# Designing an antibody Fv against an EthD domain-containing protein

The target, an EthD domain-containing protein from Actinomycetes (residues written without a prefix): MRRFVVAYFALAEGDTLAAYRDWTLSYVRPTMRAMPSVVSFLDFAVTGSMDDQDSSWDGCEIVEVTDFAAFERDNETGSGGELAAAWRDRLASWSIGYLEDLEATAAPVD

The starting Fv (heavy chain H: and light chain L:, each numbered sequentially): VH: QVQLVESGGGLVQPGRSLRLSCAASGFTFFFSDMHWVRQVPGKGLEWVSGIRGLDDTTVYADFVKGRFTIARDNAKNSLFLQMNSLRAEDTALYYCAKLTKYSDDSSDLFDVWGQGTTVTVSS VL: AIQMTQSPSSLSASVGDRVTITCRTSQTVDKYLNWYQQKPGKAPKLLIYDATNLESGVPSRFSGSGYGTDFTLTISSLQPEDFATYFCQQDVNGLFAFGQGTKVEIK

Here is the predicted structure of the unmutated complex.
């Protein structure tokens, strides 16, 4: 079953997407992709929304993980924990969701 | 080293308020689910309240709803419990506890506990 | 909320005895039941998770079994350091419940 973490984020005042892009290329991407629980890591600039409202988000991360619990534990200590703390400190706000395939919920195992 | 240290307990009169604090260290606090669990002397453990990591969603045991408020300060790695309208039955040793889950297929469990702070509600 | 009942409330046993503690839940919790040990003046310590799995560092004389509503913690050969109170614990959508505890006293 495929599991994803989706994170929208807004940059802190005084930061830019260009500076963030340099940071993710040199640090976030390599560190995330080295985490045992991370299958793939993608990050994006948010360029618009379908409604008439401007988006309040600057970027988005999509992370495929082996297991949500394992991903949370990887973010608690070591290099993953250091990244998680640095990421929080660089942002004004975020919204993070856990996603799994809708087909996986068709036959609940609870 | 993961540590949780509670403070703010004491003797208070019924109807009064008290604020408990928990200082966390050794882990990335804002990612972690944090809880308060209490123990009445000579009796069992009672779960009081929890606050989720990341989105700060809160949940409360029925017997404290409307009276207690859980909060966290991620910049200070601190958990709080604001206890209002205290009653004699709130007298207990209050633990700060870290919730974890070893896999998506596992139960939630409390892997790290503080040593507790005592709250006594007495006239 | 799920009610949890431990039996017995207390027991006395000799060093070397086999000790069995039960936990019954009012609704099925499948395998999702944990056991904690609490020594006097100390915080609870996780012993067993998901009914049967030993936490790291827990002696092999401890074991757990059960599924659904009936769960058992067993100490195969009681040691003096096993004097403690034992609690079962489960969760339902972030609402946690503990059993009332079983106090084990060494004769």
């Amino acid at each position: 079953m495929r599991r994803f973490v989706v994170a929208y984020f807004a940059l802190a005042e005084g930061d830019t997407l260009a500076a963030y892009r340099d940071w993710t290329l040199s640090y976030v991407r390599p560190t995330m992709r080295a985490m045992p629980s991370v299958v793939s890591f993608l990050d994006f600039a948010v360029t618009g929304s379908m409604d008439d409202q401007d988006s309040s988000w600057d970027g988005c991360e999509i992370v495929e993980v082996t297991d949500f619990a394992a991903f949370e534990r990887d973010n608690e200590t070591g290099s993953g924990g250091e990244l998680a703390a640095a990421w929080r400190d660089r942002l004004a706000s975020w919204s993070i969701g856990y996603l799994e395939d809708l087909e996986a919920t068709a036959a609940p195992v609870d | 080293q993961v540590q949780l240290v509670e403070s703010g307990g004491g003797l208070v009169q019924p109807g009064r308020s008290l604020r408990l604090s928990c200082a966390a260290s050794g882990f990335t606090f804002f990612f972690s689910d944090m809880h308060w669990v209490r123990q009445v002397p000579g009796k069992g453990l009672e779960w009081v309240s929890g606050i989720r990591g990341l989105d700060d969603t809160t949940v409360y045991a029925d017997f404290v709803k409307g009276r207690f408020t859980i909060a966290r300060d991620n910049a200070k790695n601190s958990l709080f419990l604001q206890m209002n309208s205290l009653r004699a039955e709130d007298t207990a040793l209050y633990y700060c506890a870290k919730l974890t889950k070893y896999s998506d297929d596992s139960s939630d469990l409390f892997d790290v506990w503080g040593q507790g702070t005592t709250v006594t509600v007495s006239s | 909320a799920i009610q949890m009942t431990q039996s017995p409330s207390s027991l006395s046993a000799s060093v070397g005895d086999r000790v069995t503690i039960t936990c019954r839940t009012s609704q099925t919790v499948d395998k999702y039941l944990n056991w904690y040990q609490q020594k006097p003046g100390k915080a609870p310590k996780l012993l067993i998770y998901d009914a049967t799995n030993l936490e790291s560092g827990v002696p092999s004389r401890f074991s757990g079994s059960g599924y659904g509503t009936d769960f058992t913690l067993t100490i195969s050969s009681l040691q003096p350091e096993d004097f403690a109170t034992y609690f079962c614990q489960q969760d339902v959508n972030g609402l946690f419940a503990f059993g009332q505890g079983t106090k084990v006293e060494i004769k």

All structures and effects on binding here are computed predictions, not measurements.

## CDR-H1 and the target's helices

Were the binder to carry H:Phe30→Met, how would it fare against the target? Likely far worse than the parent sequence, the best design so far. The phenylalanine rests against Ala84, Arg88 and Trp94, whereas the variant cannot be placed reliably on the target. Methionine is also hydrophobic, so this patch probably needs the flat, rigid ring.

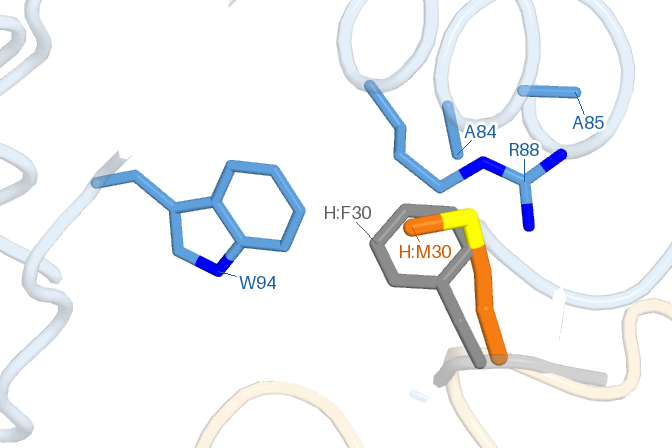
H:Phe30→Met is overlaid on the parent's pose near Ala84, Arg88 and Trp94, with the old side chain gray, the new one orange and target residues blue. Dashes in these pictures mark polar contacts in a single prediction; a bond that most other predictions lack is treated as absent in the text.

Does H:Thr28→Asn weaken binding? No, predicted binding looks about the same, and the parent sequence stays. Threonine hydrogen-bonds to the backbone of Asn75, Glu76 and Gly81. Asparagine retains the Asn75 bond, along with packing and a backbone-to-backbone bond at Glu76. That appears to suffice, even though H:Phe30 leaves Ala84 and H:Ser32 loses its bond to Glu76.

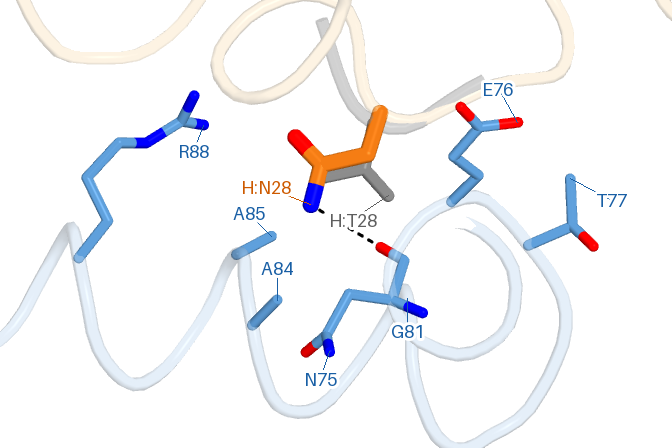
H:Thr28→Asn is shown with Asn75, Glu76 and Gly81.

Is the H:Thr28→Ser variant worth synthesizing, judging by its predicted affinity? No, it is expected to bind far worse, and no dependable pose emerges. Serine keeps the hydroxyl that could reach the target backbone but lacks threonine's methyl. Since asparagine is tolerated, the position seems to need some bulk as well as a polar group.

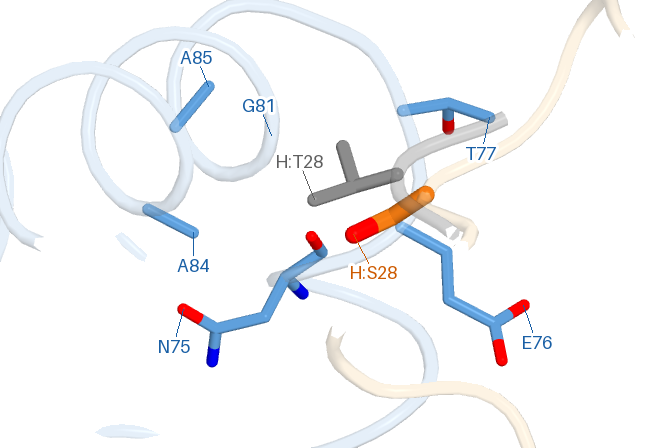
H:Thr28→Ser is overlaid on the parent's pose near Asn75, Glu76 and Gly81.

## Around Arg73 and Glu76

Does H:Thr100→Ser reduce how well the binder holds onto the target? Yes, the predicted hold is reduced, and the pose becomes uncertain. This CDR-H3 threonine only grazes Arg73, so its contacts do not explain the loss. Its branched side chain may help shape the loop.

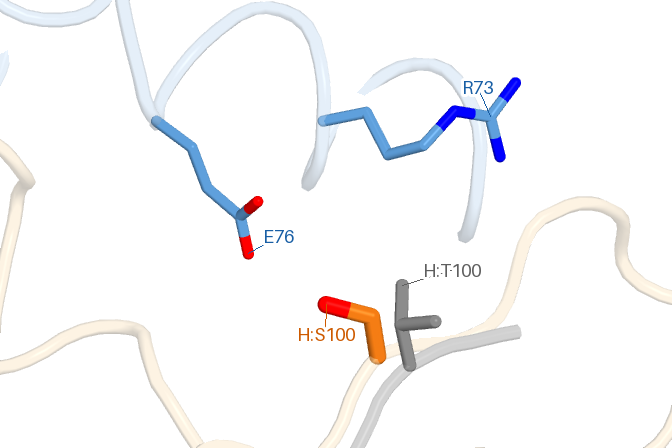
H:Thr100→Ser is shown with Arg73 and Glu76.

How does H:Lys98→Asn change predicted affinity for the target? It probably lowers it sharply. The lysine, at the base of CDR-H3, forms a salt bridge with Glu76, and the variant has no convincing docked position. Asparagine is shorter and neutral, so it presumably cannot replace that charge pairing.

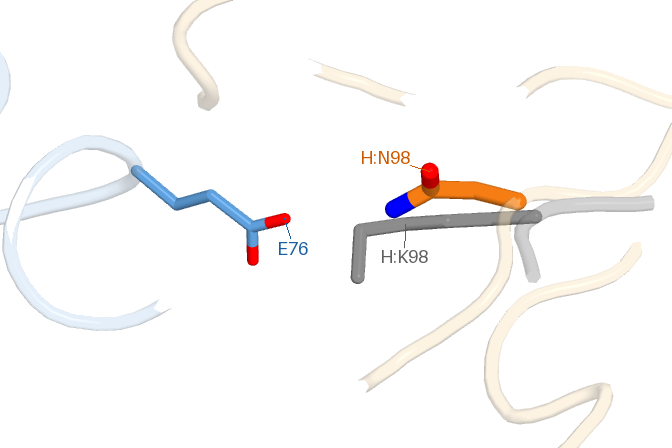
H:Lys98→Asn is overlaid on the parent's pose beside Glu76.

How would a binder carrying H:Ser32→Phe fare? Likely far better, and this variant becomes the parent sequence. Serine offers Glu76 a hydrogen bond, while phenylalanine lies against both Glu72 and Glu76, one helical turn apart. Glutamates have nonpolar stems, and covering them plausibly repays the lost bond. H:Phe31 also reaches Phe71, although H:Asp111 now sits near the like-charged Glu76.

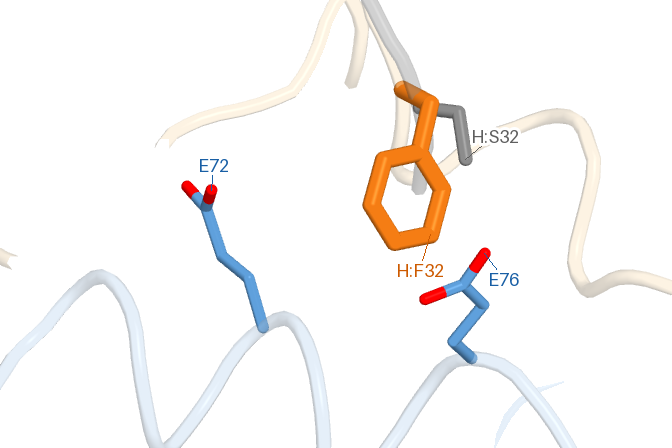
H:Ser32→Phe is shown with Glu72 and Glu76.

## CDR-H2 and the other loops

Does H:Leu54→Trp weaken binding? No, it is predicted to strengthen it, and the substitution is carried forward. Leucine, in CDR-H2, touches Ile96 and Tyr98. Tryptophan spans Trp87, Arg88, Trp94 and Ile96, where a helix meets a strand, and its broad ring probably covers this largely aromatic patch more fully. CDR-H1 adjusts: H:Thr28 settles against Gly81, H:Phe30 trades Trp94 for Ala85, and H:Phe31 leaves Phe71.

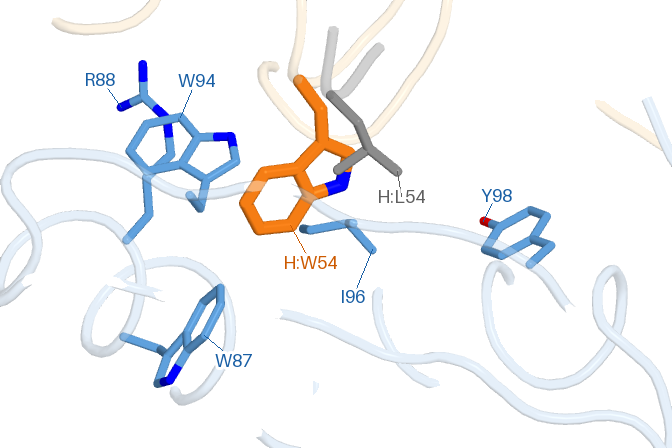
H:Leu54→Trp is shown with Trp87, Arg88, Trp94, Ile96 and Tyr98.

Is H:Phe30→Leu + H:Ser103→Thr + H:Asp104→Asn + H:Asp111→Asn worth synthesizing? No, it is predicted to bind much worse, with no reliable pose. Neutralizing the aspartates should ease repulsion from Asp67 and Glu76, but it forfeits the salt bridge between H:Asp104 and Arg3. The variant also removes the ring lying on Ala84, Ala85 and Arg88 and enlarges a serine at the interface's edge. No single substitution can be blamed.

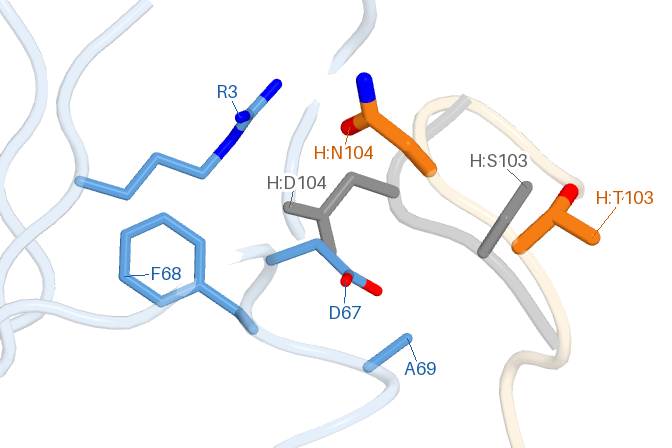
H:Asp104→Asn + H:Ser103→Thr are overlaid on the parent's pose near Arg3, Asp67, Phe68 and Ala69.

Does H:Ser107→Ala loosen the binder's hold? No, the modelled hold is essentially unaffected, and the parent sequence is kept. Neither residue makes lasting contact with the target from this part of CDR-H3, so the hydroxyl appears dispensable.

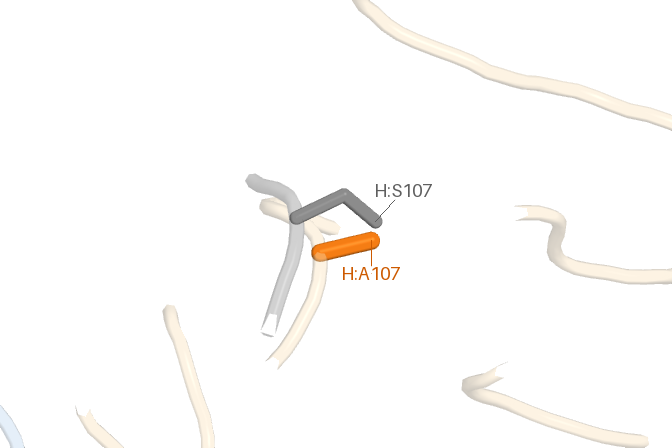
H:Ser107→Ala is shown, with no target residue close enough to draw.

How does H:Asp55→Ser + H:Thr57→Ser + H:Lys101→Leu + L:Asp30→Ile change computed affinity? It probably raises it, and all four substitutions enter the parent sequence. Only H:101 steadily touches the target. With lysine, its backbone bonds to Arg73; with leucine, it also bonds to Glu72, and the side chain nestles against Ala69, a suitably nonpolar partner. New hydrogen bonds also join H:Thr100 to Glu72 and the H:Trp54 backbone to Trp94. Leucine is a plausible contributor, but its effect is not isolated.

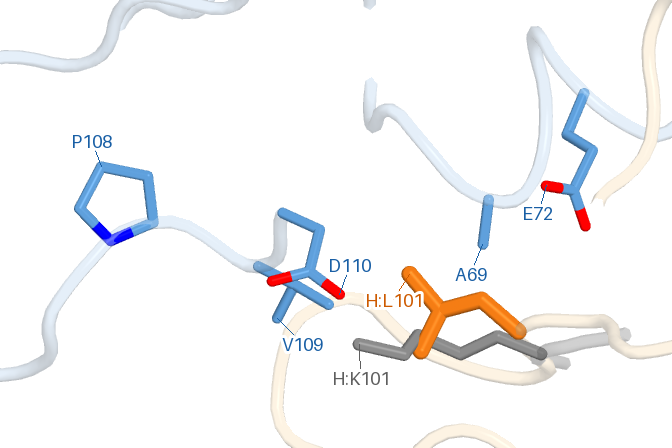
H:Lys101→Leu is shown with Ala69 and Glu72.

Were the binder to carry H:Phe30→Glu + H:Phe31→Gln + H:Arg52→His + H:Asp108→Asn, how would it fare? Likely far worse, and its placement is unresolved. H:Phe30 covers Ala84, Ala85 and Arg88, while H:Phe31 covers Glu72, Asn75 and Ala84. Polar replacements probably suit the alanine-rich surface poorly. H:Arg52 and H:Asp108 have no persistent target contacts, though indirect effects cannot be excluded.

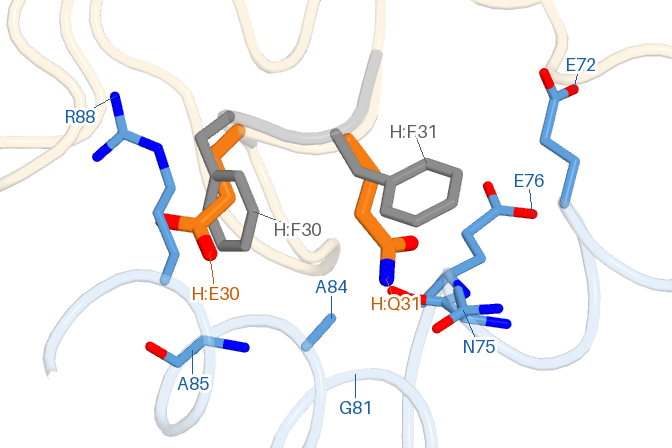
H:Phe31→Gln + H:Phe30→Glu are overlaid on the parent's pose near Glu72, Asn75, Ala84 and Arg88.

## The CDR-H1 and CDR-H3 surface

Does H:Phe27→Leu weaken binding? Yes, it is predicted to. The phenylalanine only brushes Glu76 and Thr77. Leucine actually contacts Glu76 more closely, and H:Phe32 reaches Asn75, but three hydrogen bonds disappear: H:Trp54 to Trp94, and both H:Thr100 and H:Leu101 to Glu72. The ring may support CDR-H1 and so help position its neighbors.

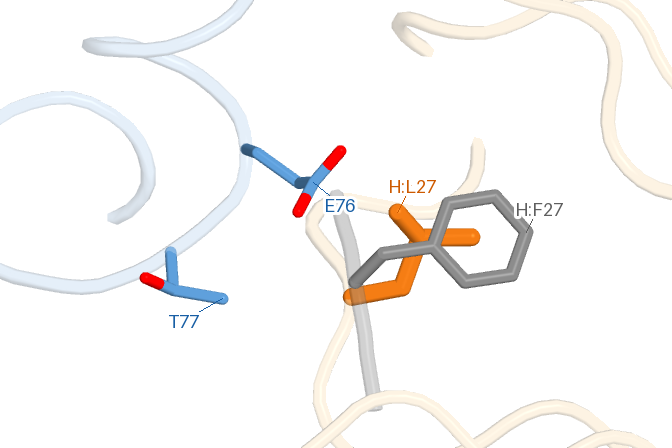
H:Phe27→Leu is shown with Glu76 and Thr77.

Is H:Ser103→Phe worth making if the goal is higher predicted affinity? No, it is expected to bind far worse, and no trustworthy pose is found. Serine makes only glancing contact with Ala69, which does little to explain the result. A large ring may crowd the target or distort the loop beside H:Asp104.

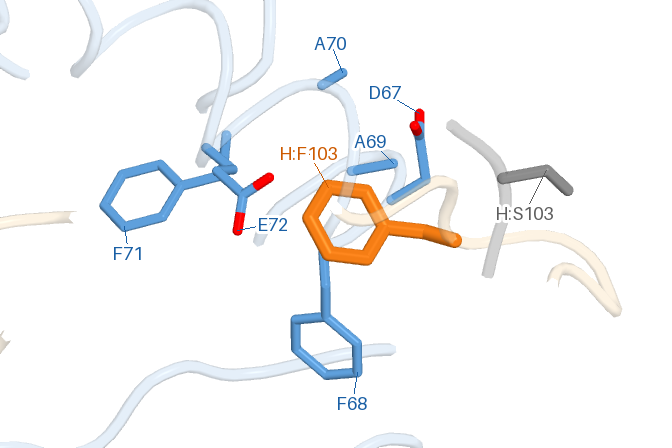
H:Ser103→Phe is overlaid on the parent's pose near Asp67, Phe68 and Ala69.

Does H:Thr28→Leu + H:Phe31→Ile + H:Phe32→Leu + L:Gly94→Ser reduce the binder's hold? Yes, the predicted hold is greatly reduced, leaving no clear pose. Leucine's side chain cannot make threonine's hydrogen bonds to the Asn75 and Glu76 backbone, and two rings lying along the Glu72–Glu76 helix become smaller aliphatic groups. L:Gly94 has no regular target contact. The CDR-H1 changes are the likelier causes, but their shares are unknown.

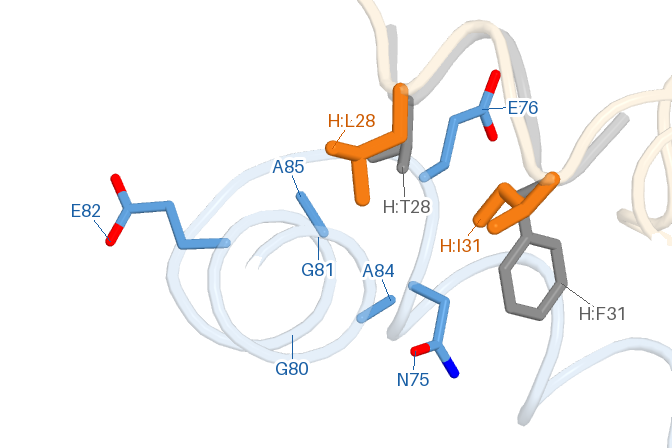
H:Thr28→Leu + H:Phe31→Ile are overlaid on the parent's pose near Asn75, Glu76, Gly81 and Ala84.

How does H:Phe30→Leu + H:Phe31→Trp + H:Leu101→Val + H:Asp104→Pro change modelled affinity? It probably lowers it greatly, and the variant docks without confidence. Proline can reproduce neither the aspartate's salt bridge to Arg3 nor its bonds to the Phe68 and Ala69 backbone. Valine has less reach toward Ala69, and both side chains facing Ala84 change size. Any of these could contribute.

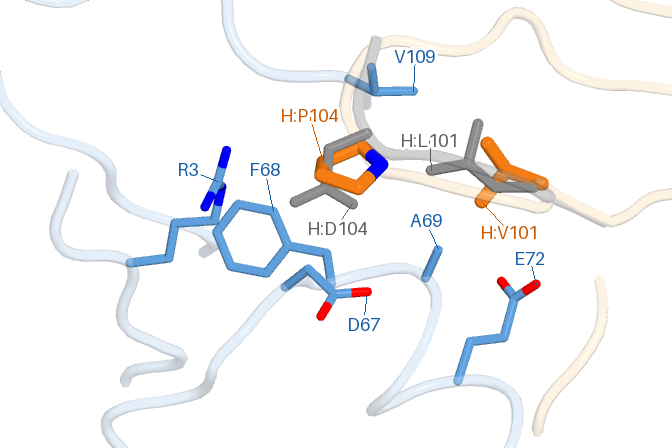
H:Asp104→Pro + H:Leu101→Val are overlaid on the parent's pose near Arg3, Asp67, Phe68 and Ala69.

How would a binder with H:Phe32→Asn fare? Likely far worse than the parent sequence. Asparagine touches and hydrogen-bonds to Glu76 but gives up the ring's contact with Glu72. H:Thr100 switches its bond from Glu72 to Glu76, while H:Leu101 loses its bond to Glu72 and H:Trp54 its bond to Trp94. Taken with the earlier serine, this suggests that covering both glutamates matters more than bonding to one.

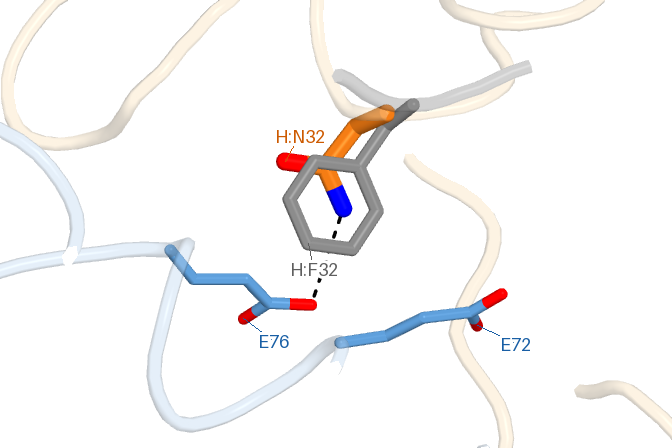
H:Phe32→Asn is shown with Glu72 and Glu76.

## The flanks of the interface

Does H:Trp54→Lys weaken binding? Yes, the predicted loss is large, and the pose is no longer well defined. Lysine replaces a broad ring with a thin, charged chain among Trp87, Trp94 and Ile96, and Arg88 may repel it. The order of tryptophan, then leucine, then lysine fits a preference for nonpolar area.

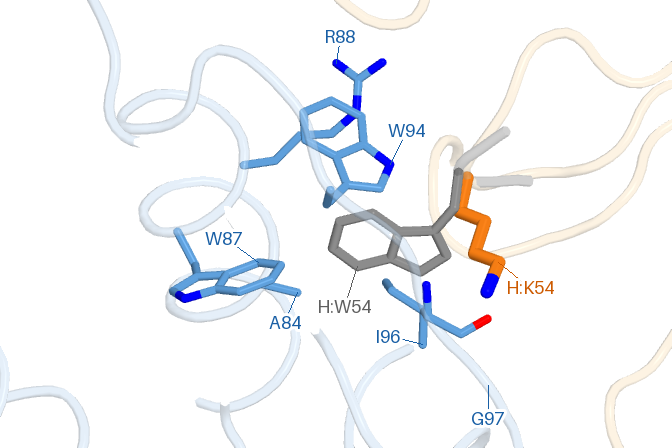
H:Trp54→Lys is overlaid on the parent's pose near Trp87, Arg88, Trp94 and Ile96.

Is the H:Tyr102→Phe variant worth synthesizing? No, it is predicted to bind far worse and lacks a dependable pose. The tyrosine bonds to Arg73 through its backbone, which phenylalanine shares, so that contact does not explain the loss. The hydroxyl may serve the loop's structure or its solvation.

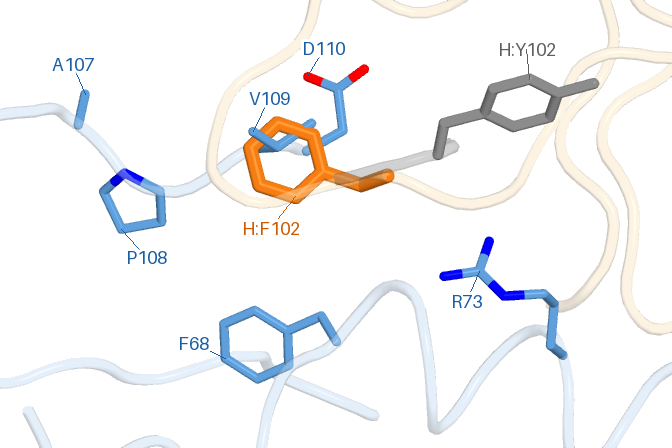
H:Tyr102→Phe is overlaid on the parent's pose near Phe68 and Arg73.

## The whole interface

The best design carries H:Ser32→Phe + H:Leu54→Trp + H:Asp55→Ser + H:Thr57→Ser + H:Lys101→Leu + L:Asp30→Ile. It is predicted to bind far better than the starting Fv, with a confidently modelled interface.

Its sequence is: VH: QVQLVESGGGLVQPGRSLRLSCAASGFTFFFFDMHWVRQVPGKGLEWVSGIRGWSDSTVYADFVKGRFTIARDNAKNSLFLQMNSLRAEDTALYYCAKLTLYSDDSSDLFDVWGQGTTVTVSS VL: AIQMTQSPSSLSASVGDRVTITCRTSQTVIKYLNWYQQKPGKAPKLLIYDATNLESGVPSRFSGSGYGTDFTLTISSLQPEDFATYFCQQDVNGLFAFGQGTKVEIK

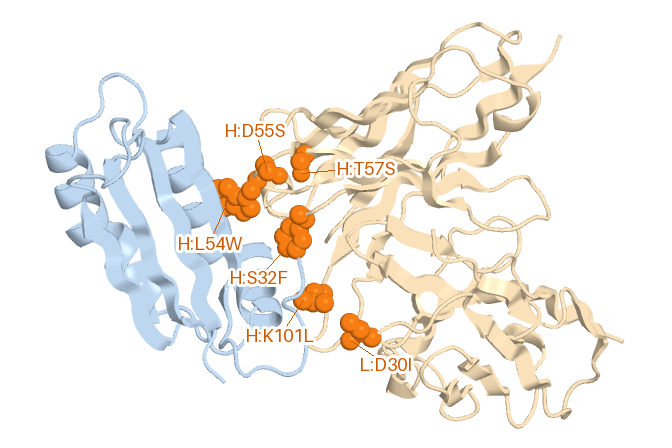
The final complex shows the target in pale blue and the binder in pale orange, with side chains that differ from the start as orange spheres.

The predictions favor a heavy-chain interface built on aromatic rings: phenylalanines at H:30 and H:31 around Ala84, another at H:32 across Glu72 and Glu76, and tryptophan at H:54 against Trp87, Arg88, Trp94 and Ile96.

Around those rings, they favor threonine or asparagine at H:28 to bond with the target backbone, and lysine at H:98 to pair with Glu76. Aspartate at H:104 facing Arg3 and leucine at H:101 on Ala69 also belong to the favored design, though neither is tested alone.

The predictions disfavor shrinking the rings or making them polar, removing the charge at H:98, putting serine at H:28 and placing a bulky ring at H:103. They also favor keeping H:Phe27, H:Thr100 and H:Tyr102, where even conservative substitutions cost more than the direct contacts would suggest.